Student: How can a nanobody grip a helical surface where acidic side chains and arginines surround a few hydrophobic residues? The site belongs to a Fibrobacter transferase family hexapeptide repeat protein.

The target sequence is: MNFSEFKNAIKKQAYIESASEMHIHMHEAVERSRRITAEINGGFHTADELRELFFTLTGQPADKTFALFPPFYADYGQNITVGKNVFINSGCCFQDHGGIEIGDGSLIGQQVCSA

The starting nanobody is: EVQLQASGGGLVQAGGSLRLSCAASGRTISDRPMAWFRQAPGKEREFVTAILRSGVPLSYTDSVKGRFTISRDNAKNTVYLEMNSLKPEDTAVYYCATPDRDNNGYIDRPEVYDYWGQGTQVTVSS

Here is the predicted structure of the unmutated complex.
Amino acid sequence: MNFSEFKNAIKKQAYIESASEMHIHMHEAVERSRRITAEINGGFHTADELRELFFTLTGQPADKTFALFPPFYADYGQNITVGKNVFINSGCCFQDHGGIEIGDGSLIGQQVCSA
Amino acid sequence: EVQLQASGGGLVQAGGSLRLSCAASGRTISDRPMAWFRQAPGKEREFVTAILRSGVPLSYTDSVKGRFTISRDNAKNTVYLEMNSLKPEDTAVYYCATPDRDNNGYIDRPEVYDYWGQGTQVTVSS
């Protein structure tokens, strides 16, 4: 089962606990997120680099109005959608199992966690 | 419309080094990520590493961490893979790949990539 199949299973309300392949793909998705957030959080990055890394994590088309101050954490990353002119301040973590949508103009304060 | 040419493979003893090149023609690749994958005999194609359009390297497999370094030279429209401390387990055909547009997607998944090089053989002897 690839990740696209995993997302479709969730959409169809497939029962994750009933499939050992789905457990493996959840683990792989978390590991992918951890690799990308480790890069976001490690060393200095410019605003453009942080933007590119964030949208690599989410898999969405990059939005040049977006800004992020690390550190940042996400369980999957790909279930996060941001609108235009969004700023995420340092220390935020998103548990995006059920999806997280951040609307236009949102200013997310420091150390905000959760879905 | 993008053609990728991977080169620089060869036979090397364990502990040795190689530098692979992936030269692009037909269109510049400076506005998109580039990745290296490898495929050992009888195995599925495996993600090795990628470099973002900004030059930020991303996501190594555990088996190559600390030994392989990806870089890009946008003036030459070329991406490189420096492979050090090579092991017999690194024996594979190495492929470079790039997507059709700058959408990053899941950069470690082959389905994100629209253009693939022909591959270059790396053989590491004991």

Tutor: It has to cover nonpolar surface while giving nearby charges water or a partner. All structures and binding effects here are computed, so experiments might show something different. Residues are numbered sequentially along each chain, without an antibody numbering scheme.

Student: The first trial is G105L+R109D+E111D, all in the binder's CDR3. What do those residues touch?

Tutor: The backbone of G105 hydrogen-bonds to target R32, while R109 grazes target F3 and E28, and E111 grazes target N2. The variant ranks worse, with no reliable binding pose. Leucine may crowd the loop, or the charge reversal may disturb it, but the three effects cannot be separated.

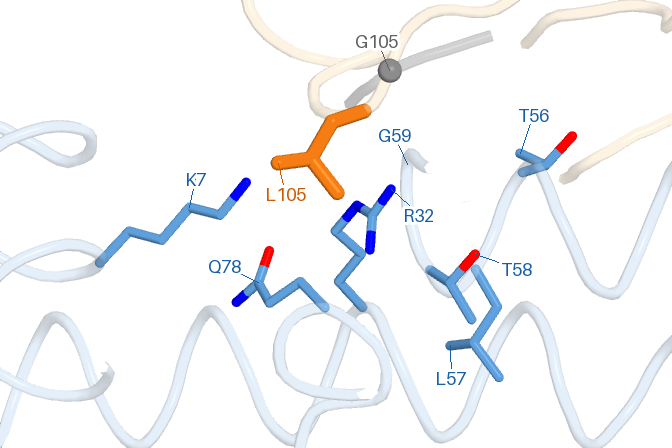
G105L is shown near target R32, T56 and G59, with the old side chain in gray, the new one in orange and target residues in blue. Each close-up shows one of several predicted models, with close polar atoms joined by dashes; the description keeps to bonds found in a majority of the models.

Student: What about L52S, in CDR2?

Tutor: Binder L52 rests against E52 and L53 on a target helix. Predicted affinity is far lower, and the binder cannot be placed with confidence. Small, polar serine probably leaves a hydrophobic patch uncovered.

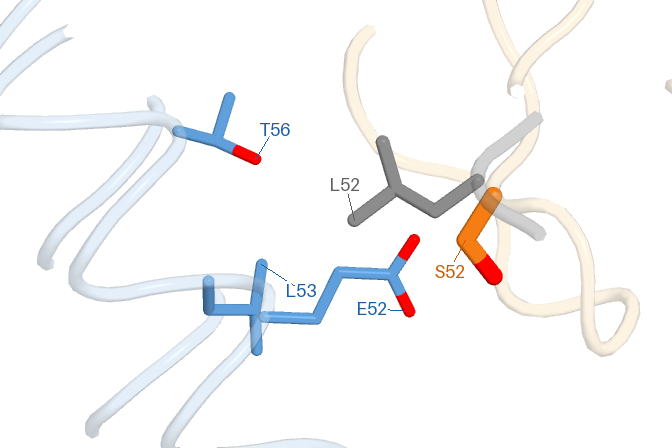
L52S, overlaid on the earlier pose, is shown with target E52, L53 and T56.

Student: And D108L, in CDR3?

Tutor: Binder D108 lies against target R32 and forms a salt bridge with it. The calculation disfavors the substitution and yields no dependable pose. Leucine cannot pair with a positive charge, which plausibly explains the loss.

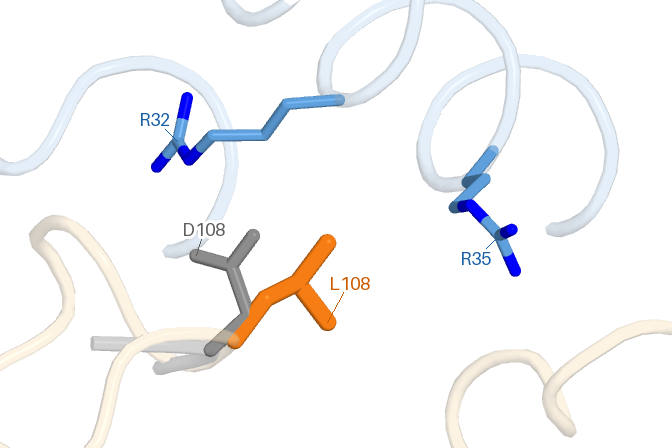
D108L is shown with target R32 and R35.

Student: What does S54T do in CDR2?

Tutor: Binder S54 hydrogen-bonds to target E52, including through the backbone. This variant ranks better and becomes the working design. Threonine keeps those bonds and also packs against target D48, E49 and E52. Elsewhere, binder Y60 gains contact with target R35, and binder Y106 leaves target F3. The extra methyl group likely improves the fit while the hydroxyl keeps its role.

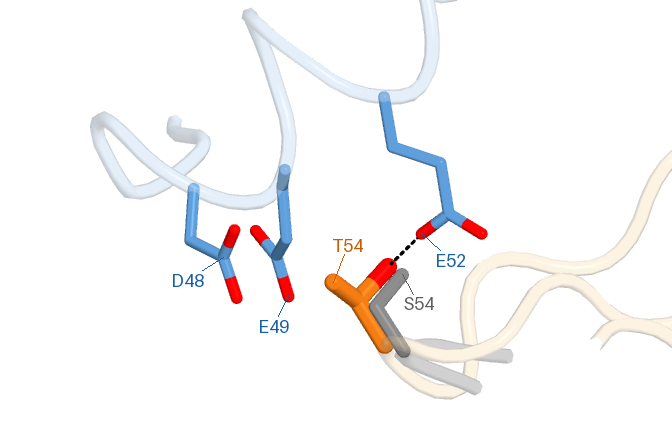
S54T is shown with target D48, E49 and E52.

Student: How does P33H+R101S+N104V compare with that design?

Tutor: Binder P33 in CDR1 and R101 in CDR3 have no lasting target contact, and N104 only brushes target F55 and G59. Together the substitutions rank worse. V104 now packs against target F55 and T56, while H33 and S101 stay unengaged. Binder Y60 reaches target R32, but binder R53 loses its packing on target E52, as does binder Y106 on target R32. Those losses may outweigh the gains, though no single substitution can be blamed.

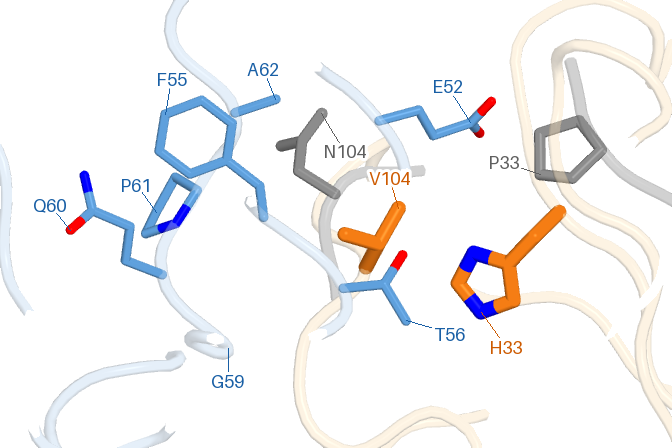
N104V and P33H are shown with target residues including F55, T56 and G59.

Student: What happens with G105A alone?

Tutor: Binder G105 offers its backbone hydrogen bond to target R32. Predicted affinity is essentially unchanged, so the working design keeps glycine. Alanine settles against target G59 in place of that bond, and binder N104 gains a hydrogen bond to target T56. It looks like an even exchange.

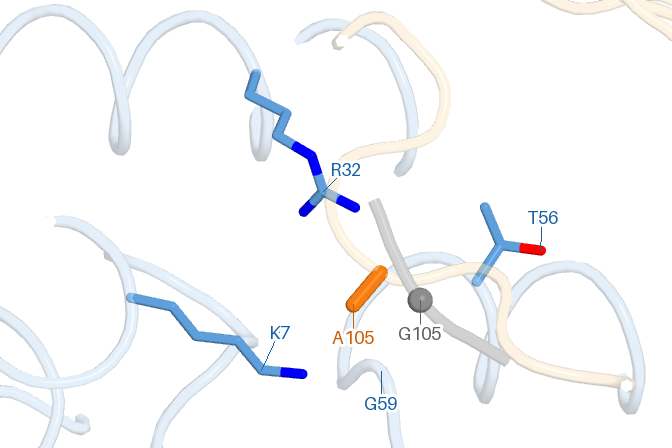
G105A is shown with target R32, T56 and G59.

Student: And L52S, now with T54 nearby?

Tutor: Binder L52 still sits on target E52 and L53. The variant ranks far worse, again without a trustworthy pose. The threonine evidently cannot make up for the missing leucine.

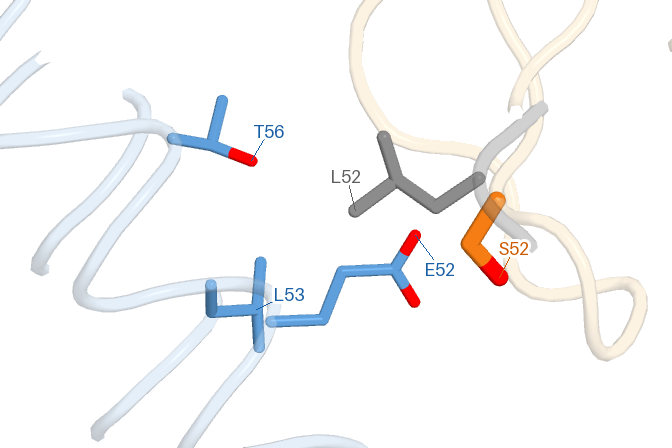
L52S, placed on the working design's pose, is shown beside target E52, L53 and T56.

Student: What about L52F+L58F+D102Q?

Tutor: In CDR2, L52 covers target E52 and L53, and L58 touches target E39. In CDR3, D102 lies near the like charge of target E52. The combination is strongly disfavored by the calculation, and no convincing pose emerges. Glutamine should ease that repulsion, but the two rings may be too bulky. This trial cannot tell which substitution is responsible.

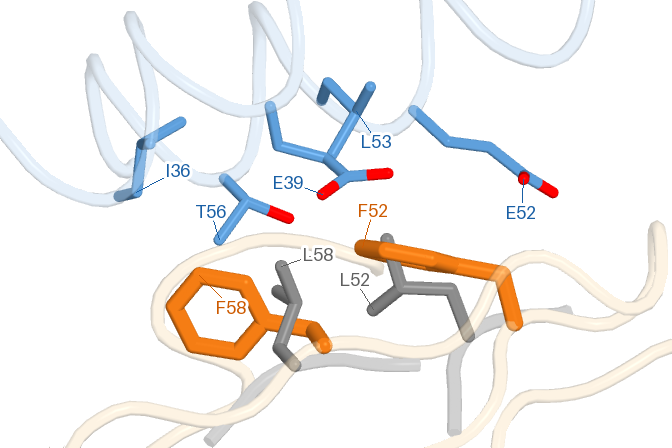
L52F and L58F are shown with target I36, E39, E52 and L53.

Student: How does V56A fare, in CDR2?

Tutor: Binder V56 nestles among target E39, H45, E49 and L53. With alanine, predicted affinity is much lower and the pose becomes uncertain. Removing two methyl groups probably leaves a gap where the branched side chain fitted.

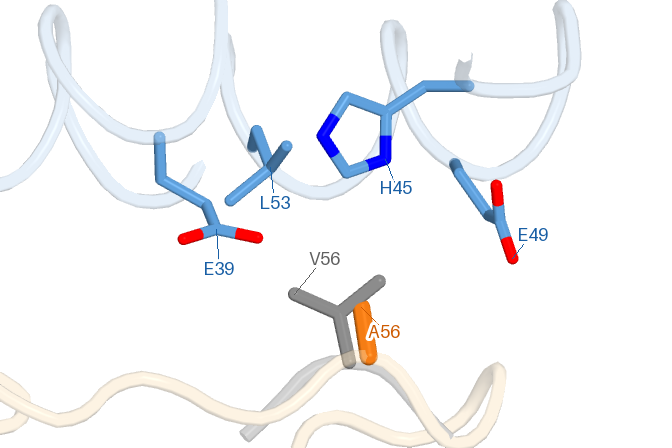
V56A is shown with target E39, H45, E49 and L53.

Student: And D102F by itself?

Tutor: Binder D102 sits close to target E52, one negative charge beside another. The substitution ranks far worse, leaving no credible pose. The contacts do not explain this, since a repulsion is removed. Perhaps the ring does not fit, or aspartate helps shape the loop.

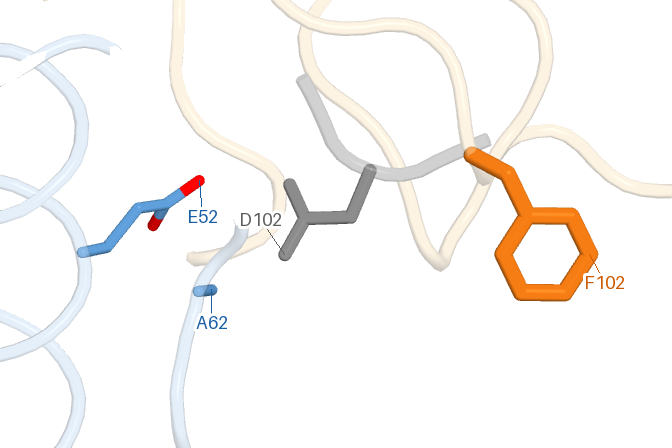
D102F, overlaid on the earlier pose, is shown with target E52 and A62.

Student: What comes of G105A+I107L+P110E, all in CDR3?

Tutor: Binder G105 has its backbone bond to target R32, I107 leans on target T56, and P110 makes no persistent contact. This variant ranks far better, and all three substitutions enter the working design.

The pose shifts. A105 meets target G59, L107 only skims target T56, and E110 has no stable partner. Binder D102 and N103 now pack against target P61, and binder N104 hydrogen-bonds to target T56, while binder L58 leaves target E39. G105A alone was neutral and already gave the G59 contact and the T56 bond, so the gain seems to need at least one of the other substitutions. Replacing a rigid proline may let CDR3 settle against the target loop, but that is untested on its own.

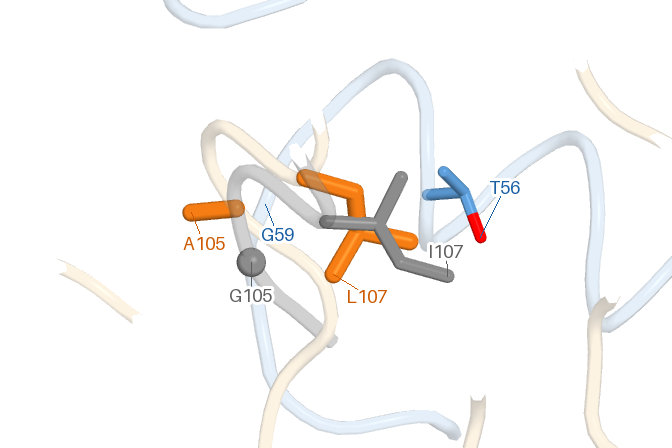
G105A and I107L are shown with target T56 and G59.

Student: From there, what does N103A+L107T+D108Y do?

Tutor: Binder N103 touches target P61, L107 skims target T56, and D108 forms the salt bridge with target R32. The calculation strongly disfavors this set. In a shifted pose, A103 has no regular contact and T107 just grazes target R32. Y108 packs against that arginine and hydrogen-bonds to the backbone of target E28, which also gains a salt bridge from binder R109. However, binder D102 loses target P61, and binder Y106 loses its packing on target R32 and Q78. The new contacts apparently cannot replace the old ones. Losing aspartate 108 may contribute, as D108L suggests.

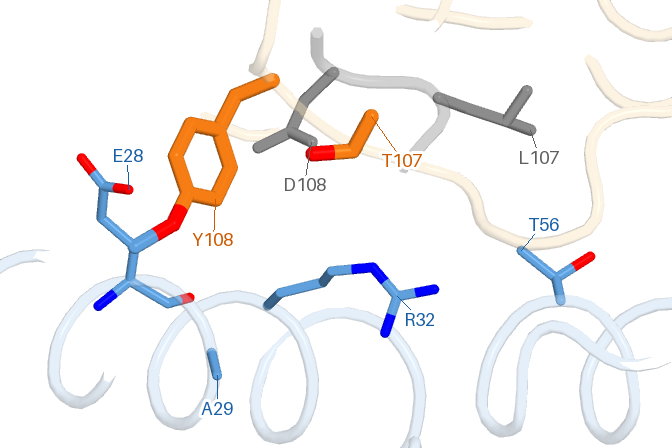
D108Y and L107T are shown with target E28, R32 and T56.

Student: What about L52F alone?

Tutor: Binder L52 continues to cover target E52 and L53. Predicted affinity is far lower with phenylalanine, and no well-defined pose results. Since both serine and phenylalanine are disfavored, the spot seems to need leucine's size and shape as well as a nonpolar surface.

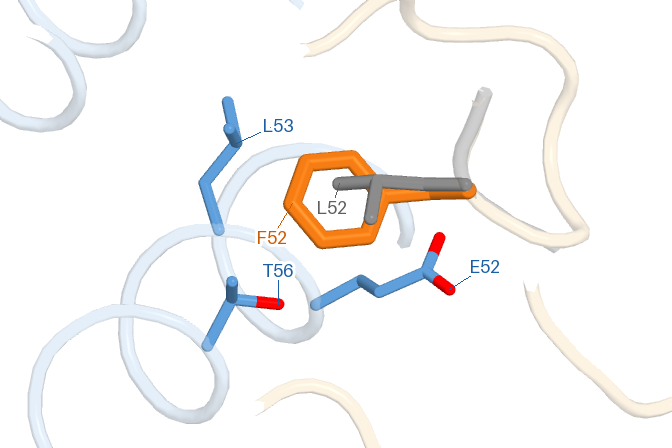
L52F, laid onto the working design's pose, is shown with target E52, L53 and T56.

Student: And T54S+N103L+Y106N?

Tutor: Binder T54 packs against target D48, E49 and E52, hydrogen-bonding to the last. N103 touches target P61, and Y106 lies against target R32 and Q78, with a hydrogen bond to Q78. The variant ranks much worse and has no reliable pose. Undoing the favored S54T probably costs something, and losing the ring may too, but each substitution's share is unknown.

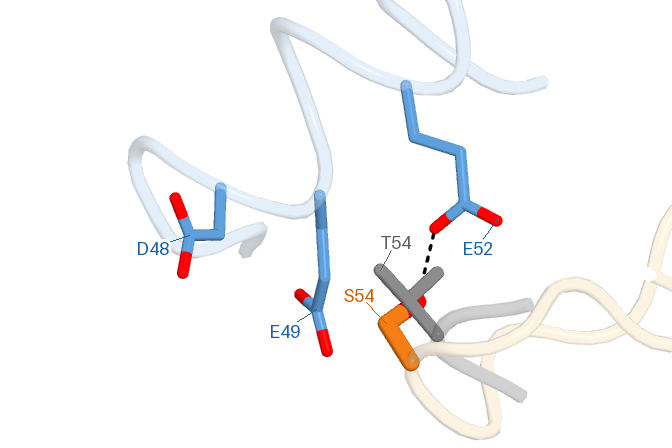
T54S is shown with target D48, E49 and E52.

Student: How does Y106R compare?

Tutor: Binder Y106 packs against target R32 and Q78 and hydrogen-bonds to Q78. Arginine is heavily disfavored by the calculation. It still touches target R32, now placing two positive charges together, and the Q78 contacts vanish. Binder D108 also loses its salt bridge, while binder D102 and N103 leave target P61. Repulsion and the missing ring likely unsettle much of CDR3.

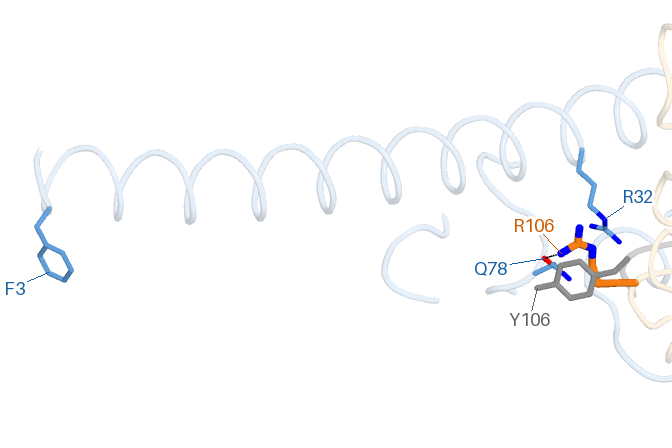
Y106R is shown with target F3, R32 and Q78.

Student: Which design is best overall?

Tutor: It is S54T+G105A+I107L+P110E, which ranks far better than the start and has a confidently predicted interface.

Its sequence is: EVQLQASGGGLVQAGGSLRLSCAASGRTISDRPMAWFRQAPGKEREFVTAILRTGVPLSYTDSVKGRFTISRDNAKNTVYLEMNSLKPEDTAVYYCATPDRDNNAYLDREEVYDYWGQGTQVTVSS

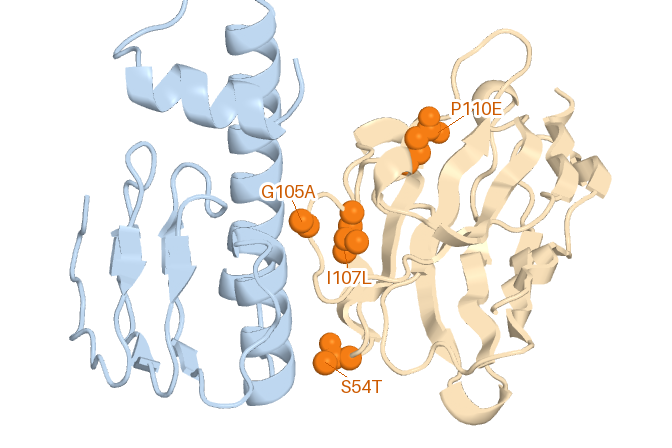
The whole final complex shows the target in pale blue, the binder in pale orange and the side chains that differ from the start as orange spheres.

Student: So what does this target want from a binder?

Tutor: In CDR2, the predictions favor close-fitting aliphatic side chains around target L53: leucine at 52 and valine at 56. They prefer threonine at 54, combining hydrogen bonds with packing along the acidic helix. Binder R53 pairs with target D48, and framework Y60 and D62 engage target R35, though none of these was varied.

In CDR3, they favor tyrosine at 106 against target R32 and Q78, and aspartate at 108 to pair with R32. Binder residues 102 to 105 lie along target T56, G59 and P61, in an arrangement favored when A105, L107 and E110 come together.

They argue against shrinking binder L52 or V56, putting phenylalanine at 52 or 102, removing the charge at 108, or placing arginine at 106 beside target R32.